# Nanobody design against a PqqD family protein

The target is a PqqD family protein from Alphaproteobacteria.

Target sequence: MIFPPETVFTRSPDPLTTEIDGDVVMMDLASSAYFNLDSIGAAIWARLETPTRFEDLCGELHARYDAPLDIIRRDVAALLADMLTHGLVRKEAT

Starting nanobody, numbered sequentially: QVQLQESGGGLVQPGGSLRLSCAASGTGANIYNMGWYRQAPGKERELVASIIGAFATLYAESVEGRFTISRDNVKNTLYLQMNSLKPEDTAMYYCRDRDTDSWGQGTQVTVSS

Computed backbone of the complex, before any changes:
Amino acid sequence: MIFPPETVFTRSPDPLTTEIDGDVVMMDLASSAYFNLDSIGAAIWARLETPTRFEDLCGELHARYDAPLDIIRRDVAALLADMLTHGLVRKEAT
Amino acid sequence: QVQLQESGGGLVQPGGSLRLSCAASGTGANIYNMGWYRQAPGKERELVASIIGAFATLYAESVEGRFTISRDNVKNTLYLQMNSLKPEDTAMYYCRDRDTDSWGQGTQVTVSS
Repeated sequence: MIFPPETVFTRSPDPLTTEIDGDVVMMDLASSAYFNLDSIGAAIWARLETPTRFEDLCGELHARYDAPLDIIRRDVAALLADMLTHGLVRKEAT
Repeated sequence: QVQLQESGGGLVQPGGSLRLSCAASGTGANIYNMGWYRQAPGKERELVASIIGAFATLYAESVEGRFTISRDNVKNTLYLQMNSLKPEDTAMYYCRDRDTDSWGQGTQVTVSS
């Protein structure tokens, strides 16, 4: 699923997270599941401390990550969709 | 149409290891949003592990630290490395393409002494 470019995401309050060897581990108590974010996933998570537009997030990653923008958009959208499902991030109302 | 075929299941003693494979083929097949699920007799199907693009993996708490999901983009194949197996891991294991909501036929894993 791809989001409209202007969709704004931010972290949910009080997430259950910890850092292990530079990766971020996040827990959803409701589903008893863990996310393991690598360094790039961790950078996405850090960026979402502040409300961030989908297009801006992808553009910032494209500037730092040697991958096609379409692949970045697909992978970022997949991560955000799962984070939304598990209550780790929120979409801001338009 | 995406086709998924699991293999690598079997009978193993507690503490043992198995590696499951899921070969993806057909039009639109990819392994970027795929996962492993399992169903024990009399129980609901549950998530075991999932790959989320190039950035993350998701694991059920019950398998955290023991199972590792991975992929081989050349072979278009998803793997589940299962270590330190316990009797409660006994189940039919299915791979799923979450983009197309396609399922494999399943492979049986039985952990028994």

All structures and changes in binding here come from computation, not experiment.

## The CDR3 salt bridge and the CDR2 strand

Problem: Binder R98 forms a salt bridge with target D82, while binder M34 makes no steady contact. What follows from M34->A and R98->G?

Solution: Predicted affinity is far lower, and no reliable pose emerges. Leaving target D82 without its positive partner is the likely cost. The starting nanobody remains the baseline.

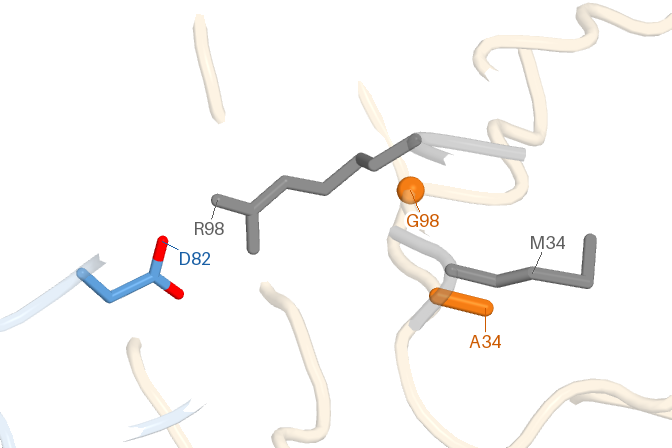
R98->G and M34->A with target D82; old side chains are gray, new ones orange and target residues blue. These views use one predicted model apiece and draw its polar contacts as dashes; the text follows the consensus of the predictions, so the two can differ.

Problem: Binder Y32 rests on target R74, and binder T57 and Y59 form backbone hydrogen bonds with target N36 and Y34. How do Y32->E, T57->V and Y59->V fare?

Solution: Predicted affinity is essentially unchanged, so the baseline stays. Binder E32 finds no steady partner, but both backbone bonds survive, presumably because valine suits an extended strand.

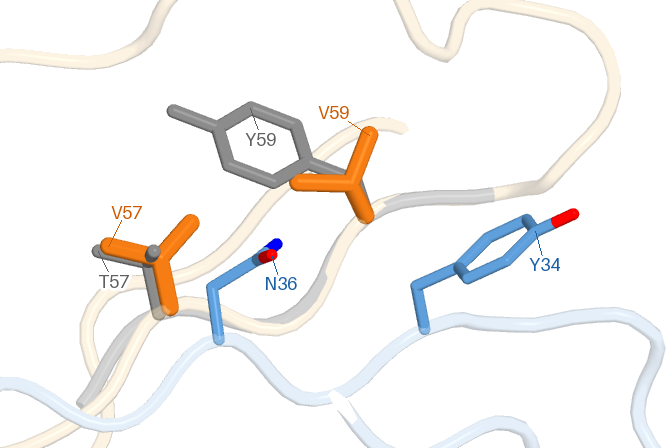
Y59->V and T57->V with target Y34 and N36.

Problem: Binder L58 lies against target A33, Y34, F35 and H86, binder R98 pairs with target D82, and binder N33 has no steady partner. What do N33->G, L58->K and R98->E do?

Solution: The design underperforms badly in silico, with no dependable pose. Glutamate probably repels target D82, though the other replacements may contribute.

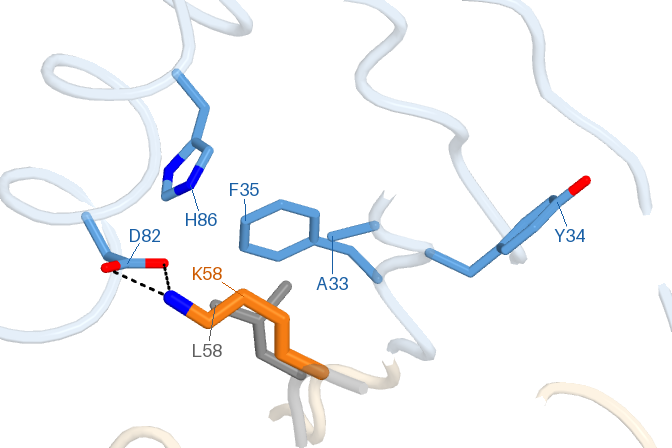
L58->K with target A33, Y34, F35, D82 and H86.

Problem: Binder G53 grazes target D75, binder Y59 bonds to the backbone of target Y34, and binder R98 pairs with target D82. Do G53->D, Y59->W and R98->K matter?

Solution: The modelled interaction is about as strong as the baseline's, and none is kept. Binder K98 preserves the salt bridge, and binder W59 adds packing on target Y34, F35 and N36. Binder D53 pairs with target R74 but sits near the like charge of target D75, and binder I52 and A56 lose contacts, so gains and losses may cancel.

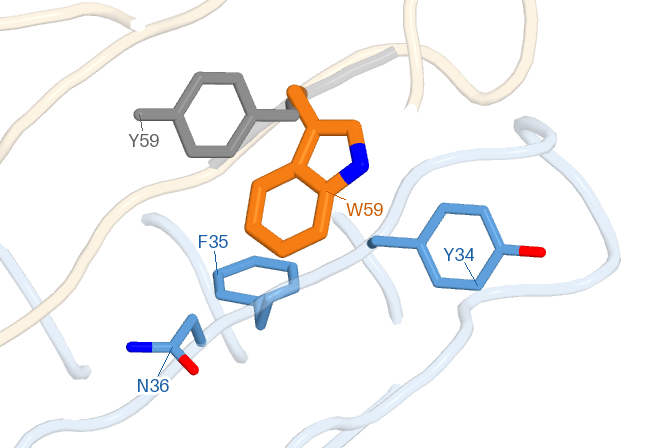
Y59->W with target Y34, F35 and N36.

## The CDR2 tip and its neighbours

Problem: Binder F55 nestles among target I40, I44, D75, V76 and L79. Binder A56 touches target L37, and binder L58 covers target F35 and its neighbours. What comes of F55->K, A56->T and L58->Y?

Solution: The modelled interaction gets much weaker, and the pose is uncertain. Burying a charged lysine in a largely hydrophobic pocket is a plausible cause.

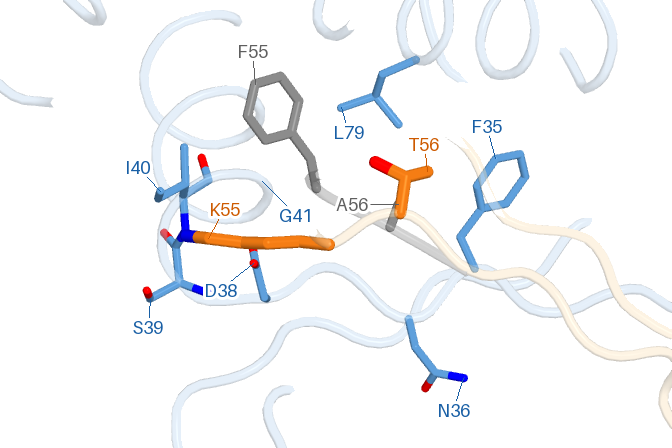
F55->K and A56->T, overlaid on the earlier pose, with target F35, D38, I40 and L79.

Problem: Binder F55 fills that pocket, binder Y59 bonds to the backbone of target Y34, and binder I31 has no steady contact. What about I31->V, F55->Y and Y59->F?

Solution: Predicted affinity is higher, and this design becomes the baseline. Binder Y55 keeps the pocket contacts and a backbone bond to target D38, and binder F59 keeps its backbone bond. The contacts, little changed, do not explain the gain.

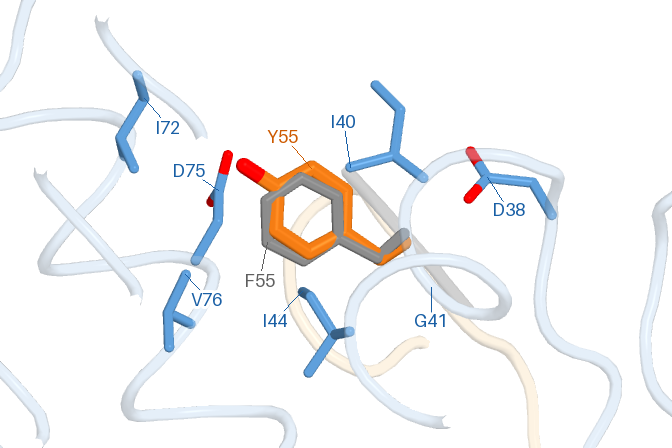
F55->Y with target D38, I40, I44, D75 and V76.

Problem: Binder I52 touches target F35, A78 and D82, binder T57 bonds to the backbone of target N36, and binder R98 pairs with target D82. Where do I52->Y, T57->D and R98->H lead?

Solution: Predicted affinity is much lower. Binder Y52 hydrogen-bonds to target D82 and binder D57 keeps the backbone bond, but binder H98 loses contact. New contacts from binder N33 and D99 apparently cannot offset the lost salt bridge.

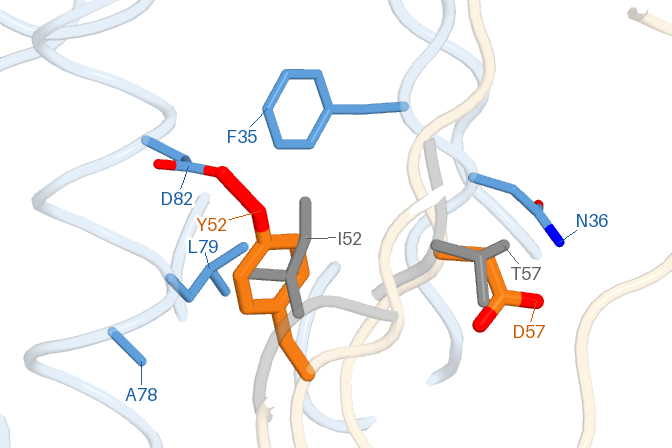
I52->Y and T57->D with target F35, N36, A78 and D82.

Problem: Binder I52 leans on target F35, A78 and D82, while binder T57 and F59 pair with the target strand. What is the effect of I52->V, T57->D and F59->G?

Solution: In silico, the design greatly underperforms the baseline and lacks a trustworthy pose. Aspartate and glycine both favor strands poorly, which may loosen the backbone pairing.

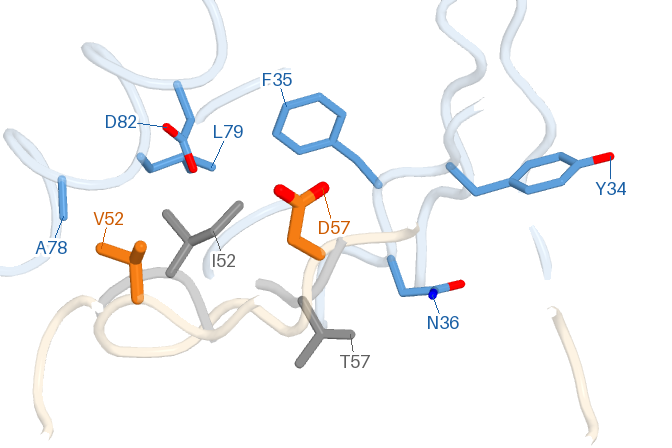
I52->V and T57->D, overlaid on the earlier pose, with target F35, N36, A78 and D82.

Problem: Binder Y32 touches target R74 and D75, binder Y55 occupies the pocket, and binder L58 covers target F35. How does the complex respond to Y32->K, Y55->K and L58->I?

Solution: The modelled interaction gets far weaker, with no settled pose. Lysine in the pocket is again a suspect, although it is not tested alone.

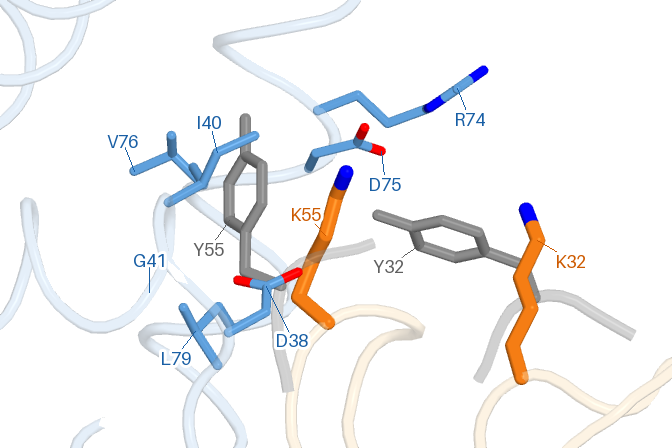
Y55->K and Y32->K with target I40, R74, D75 and L79.

Problem: Binder T57 bonds to the backbone of target N36, and binder R98 pairs with target D82. What happens with only T57->D and R98->H?

Solution: Predicted affinity is again far lower, and the pose is unreliable. Histidine is shorter than arginine and mostly neutral, so probably a poor substitute, but binder D57 may share the blame.

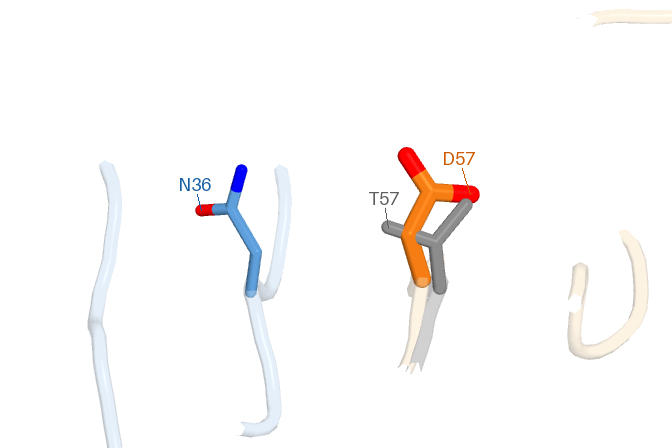
T57->D with target N36.

## The surface around target F35, D82 and H86

Problem: Binder Y32 rests on target R74 and D75, and binder L58 on target A33, Y34, F35 and H86. What do Y32->D and L58->I bring?

Solution: The design underperforms by a wide margin in silico. Binder D32 gains a salt bridge with target R74, but binder I58 touches only target F35 and D82. Branching near the backbone seems to cost it the reach of leucine.

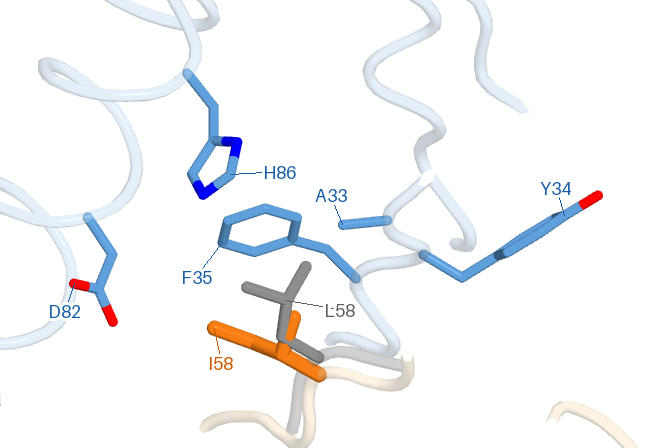
L58->I with target A33, Y34, F35, D82 and H86.

Problem: Binder L58 spans target A33, Y34, F35 and H86, while binder R98 pairs with target D82. What results from L58->R and R98->G?

Solution: The modelled interaction gets stronger, and both replacements enter the baseline. Binder R58 lies on target F35 and H86, hydrogen-bonds to that histidine and takes over the salt bridge with target D82. Binder position 98 is probably dispensable now because another residue supplies the charge.

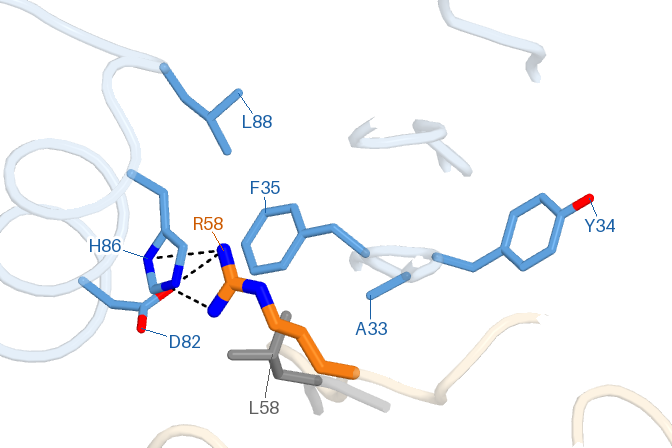
L58->R with target F35, D82, H86 and L88.

Problem: Binder R58 engages target F35, D82 and H86, binder F59 pairs with target Y34, and binder G98 has no steady contact. How do R58->I, F59->Y and G98->R compare?

Solution: Predicted affinity is much lower. Binder R98 restores its salt bridge and binder Y59 keeps the backbone bond, but binder I58 touches only target F35. Pairing with target D82 seems insufficient when target H86 is left uncovered.

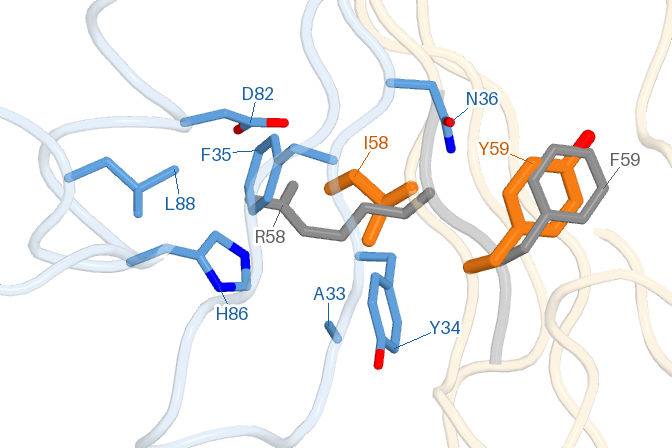
R58->I and F59->Y with target Y34, F35, D82 and H86.

Problem: Binder I52 touches target D82, with which binder R58 forms its salt bridge. What changes with I52->Q and R58->K?

Solution: The modelled interaction gets far weaker. Binder K58 still hydrogen-bonds to target H86 but loses target D82 and F35, and binder Q52 scarcely reaches target D82. Lysine likely cannot bridge these partners as arginine's broad, flat head does.

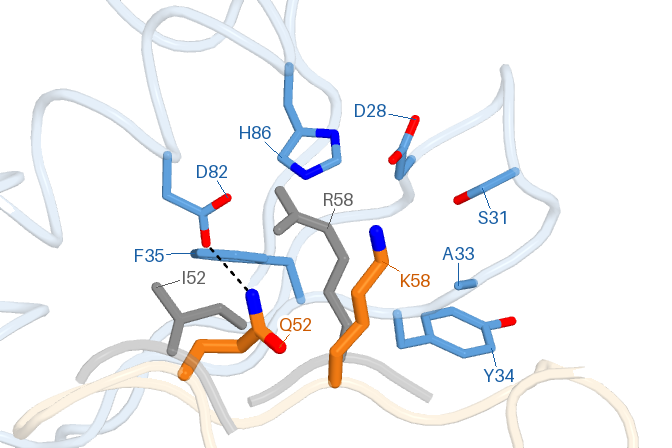
R58->K and I52->Q with target A33, F35, D82 and H86.

## The pocket and the strand edge

Problem: Binder Y32 hydrogen-bonds to target D75, binder Y55 fills the pocket, and binder F59 pairs with target Y34. What should we expect from Y32->W, Y55->R and F59->V?

Solution: This design underperforms heavily in silico. Binder R55 forms a salt bridge with target D38 but, of the pocket residues, retains only target I40. Binder W32 loses the hydrogen bond, while binder V59 keeps its backbone pairing. The vacated pocket probably outweighs the new charge pair.

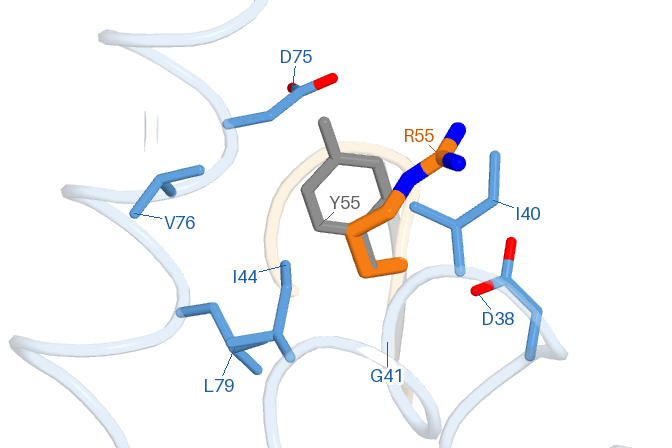
Y55->R with target D38, I40, I44, V76 and L79.

Problem: Binder A56 and R58 both touch target F35, and binder F59 pairs with target Y34. What do A56->Y, R58->W and F59->L produce?

Solution: Predicted affinity is far lower, with no credible pose. Target D82 presumably loses its partner, and two large rings may crowd target F35.

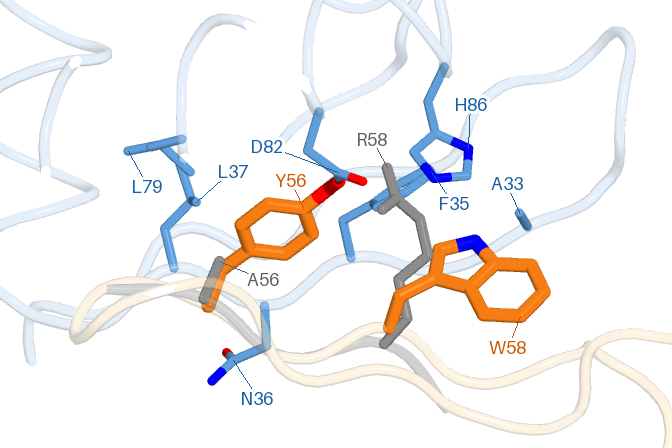
R58->W and A56->Y with target F35, L37, D82 and H86.

Problem: Binder I52 sits against target D82, and binder F59 bonds to the backbone of target Y34. How do I52->F and F59->Y turn out?

Solution: The modelled interaction gets much weaker, and the pose is unresolved. The starting nanobody accommodates Y59, so suspicion falls on binder F52, whose ring may fit poorly here.

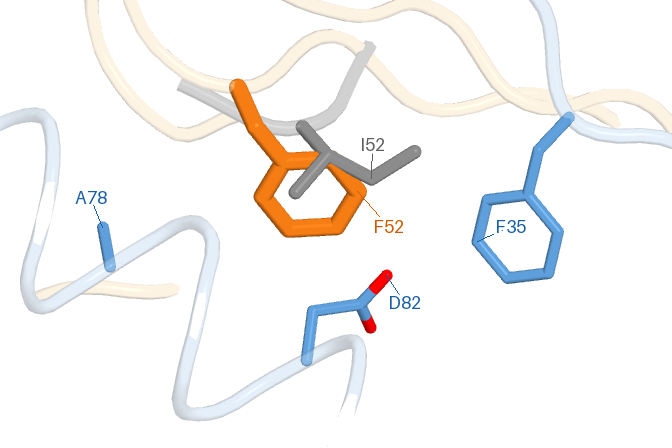
I52->F with target F35, A78 and D82.

Problem: Binder M34 has no steady contact, and binder F59 meets target Y34 through a backbone bond. What is the verdict on M34->A and F59->I?

Solution: The design outperforms the baseline in silico and replaces it. Binder I59 keeps the bond and adds packing on target Y34. Isoleucine's preference for strands may help, though binder A34, still without steady contact, could act indirectly.

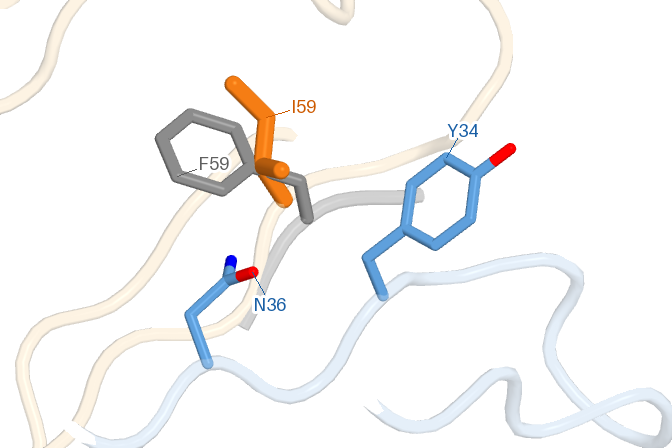
F59->I with target Y34 and N36.

Problem: Binder Y55 fills the pocket, and binder A56 touches target F35. Where do Y55->F and A56->S leave things?

Solution: Predicted affinity is lower, so the baseline stands. Binder F55 and S56 retain the earlier contacts, leaving the loss unexplained. It fits a preference for tyrosine in the pocket, but the serine could equally be responsible.

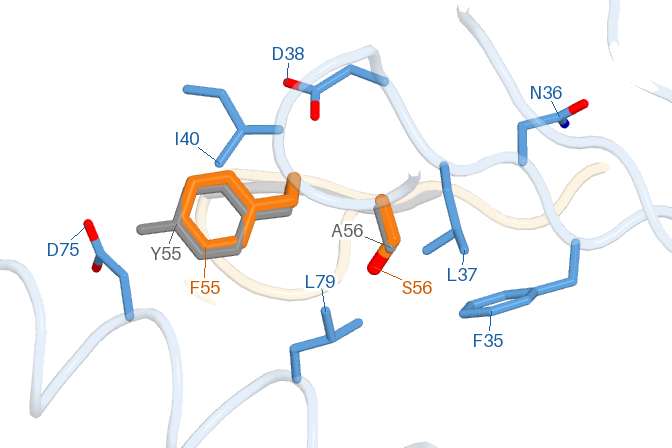
Y55->F and A56->S with target F35, D38, I40, D75 and L79.

## The whole interface

The best design carries I31->V, M34->A, F55->Y, L58->R, Y59->I and R98->G. Its predicted affinity is far higher than the starting nanobody's, and its interface is modelled with confidence.

Final sequence: QVQLQESGGGLVQPGGSLRLSCAASGTGANVYNAGWYRQAPGKERELVASIIGAYATRIAESVEGRFTISRDNVKNTLYLQMNSLKPEDTAMYYCRDGDTDSWGQGTQVTVSS

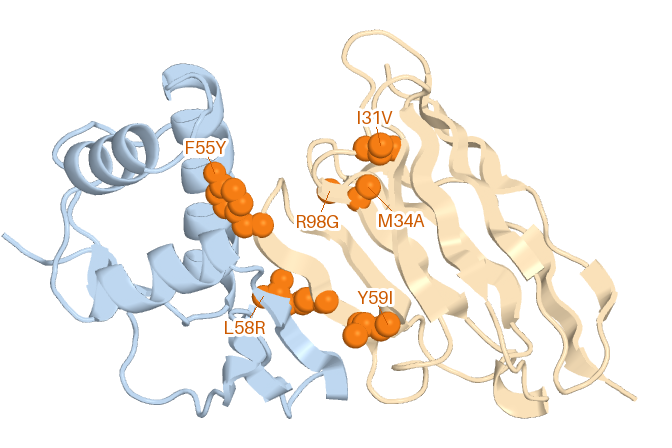
The final complex, with the target pale blue, the binder pale orange and side chains that differ from the start as orange spheres.

The predictions favor a binder that pairs with the target's strand, through backbone bonds from binder positions 55, 57, 59 and 61 to target D38, N36, Y34 and S32. Strand-friendly side chains suit this edge, such as threonine at binder position 57 and isoleucine at 59.

They also favor an aromatic ring at binder position 55, possibly tyrosine over phenylalanine, among target I40, I44, V76 and L79. Target D82 calls for a positive partner, best supplied by binder R58, which also engages target F35 and H86. Binder Y32, I52 and A56 provide supporting contacts.

Although the evidence comes from combined replacements, the predictions argue against a positive charge at binder position 55, aspartate at 57, isoleucine at 58, rings at 52, and leaving target D82 without a salt bridge.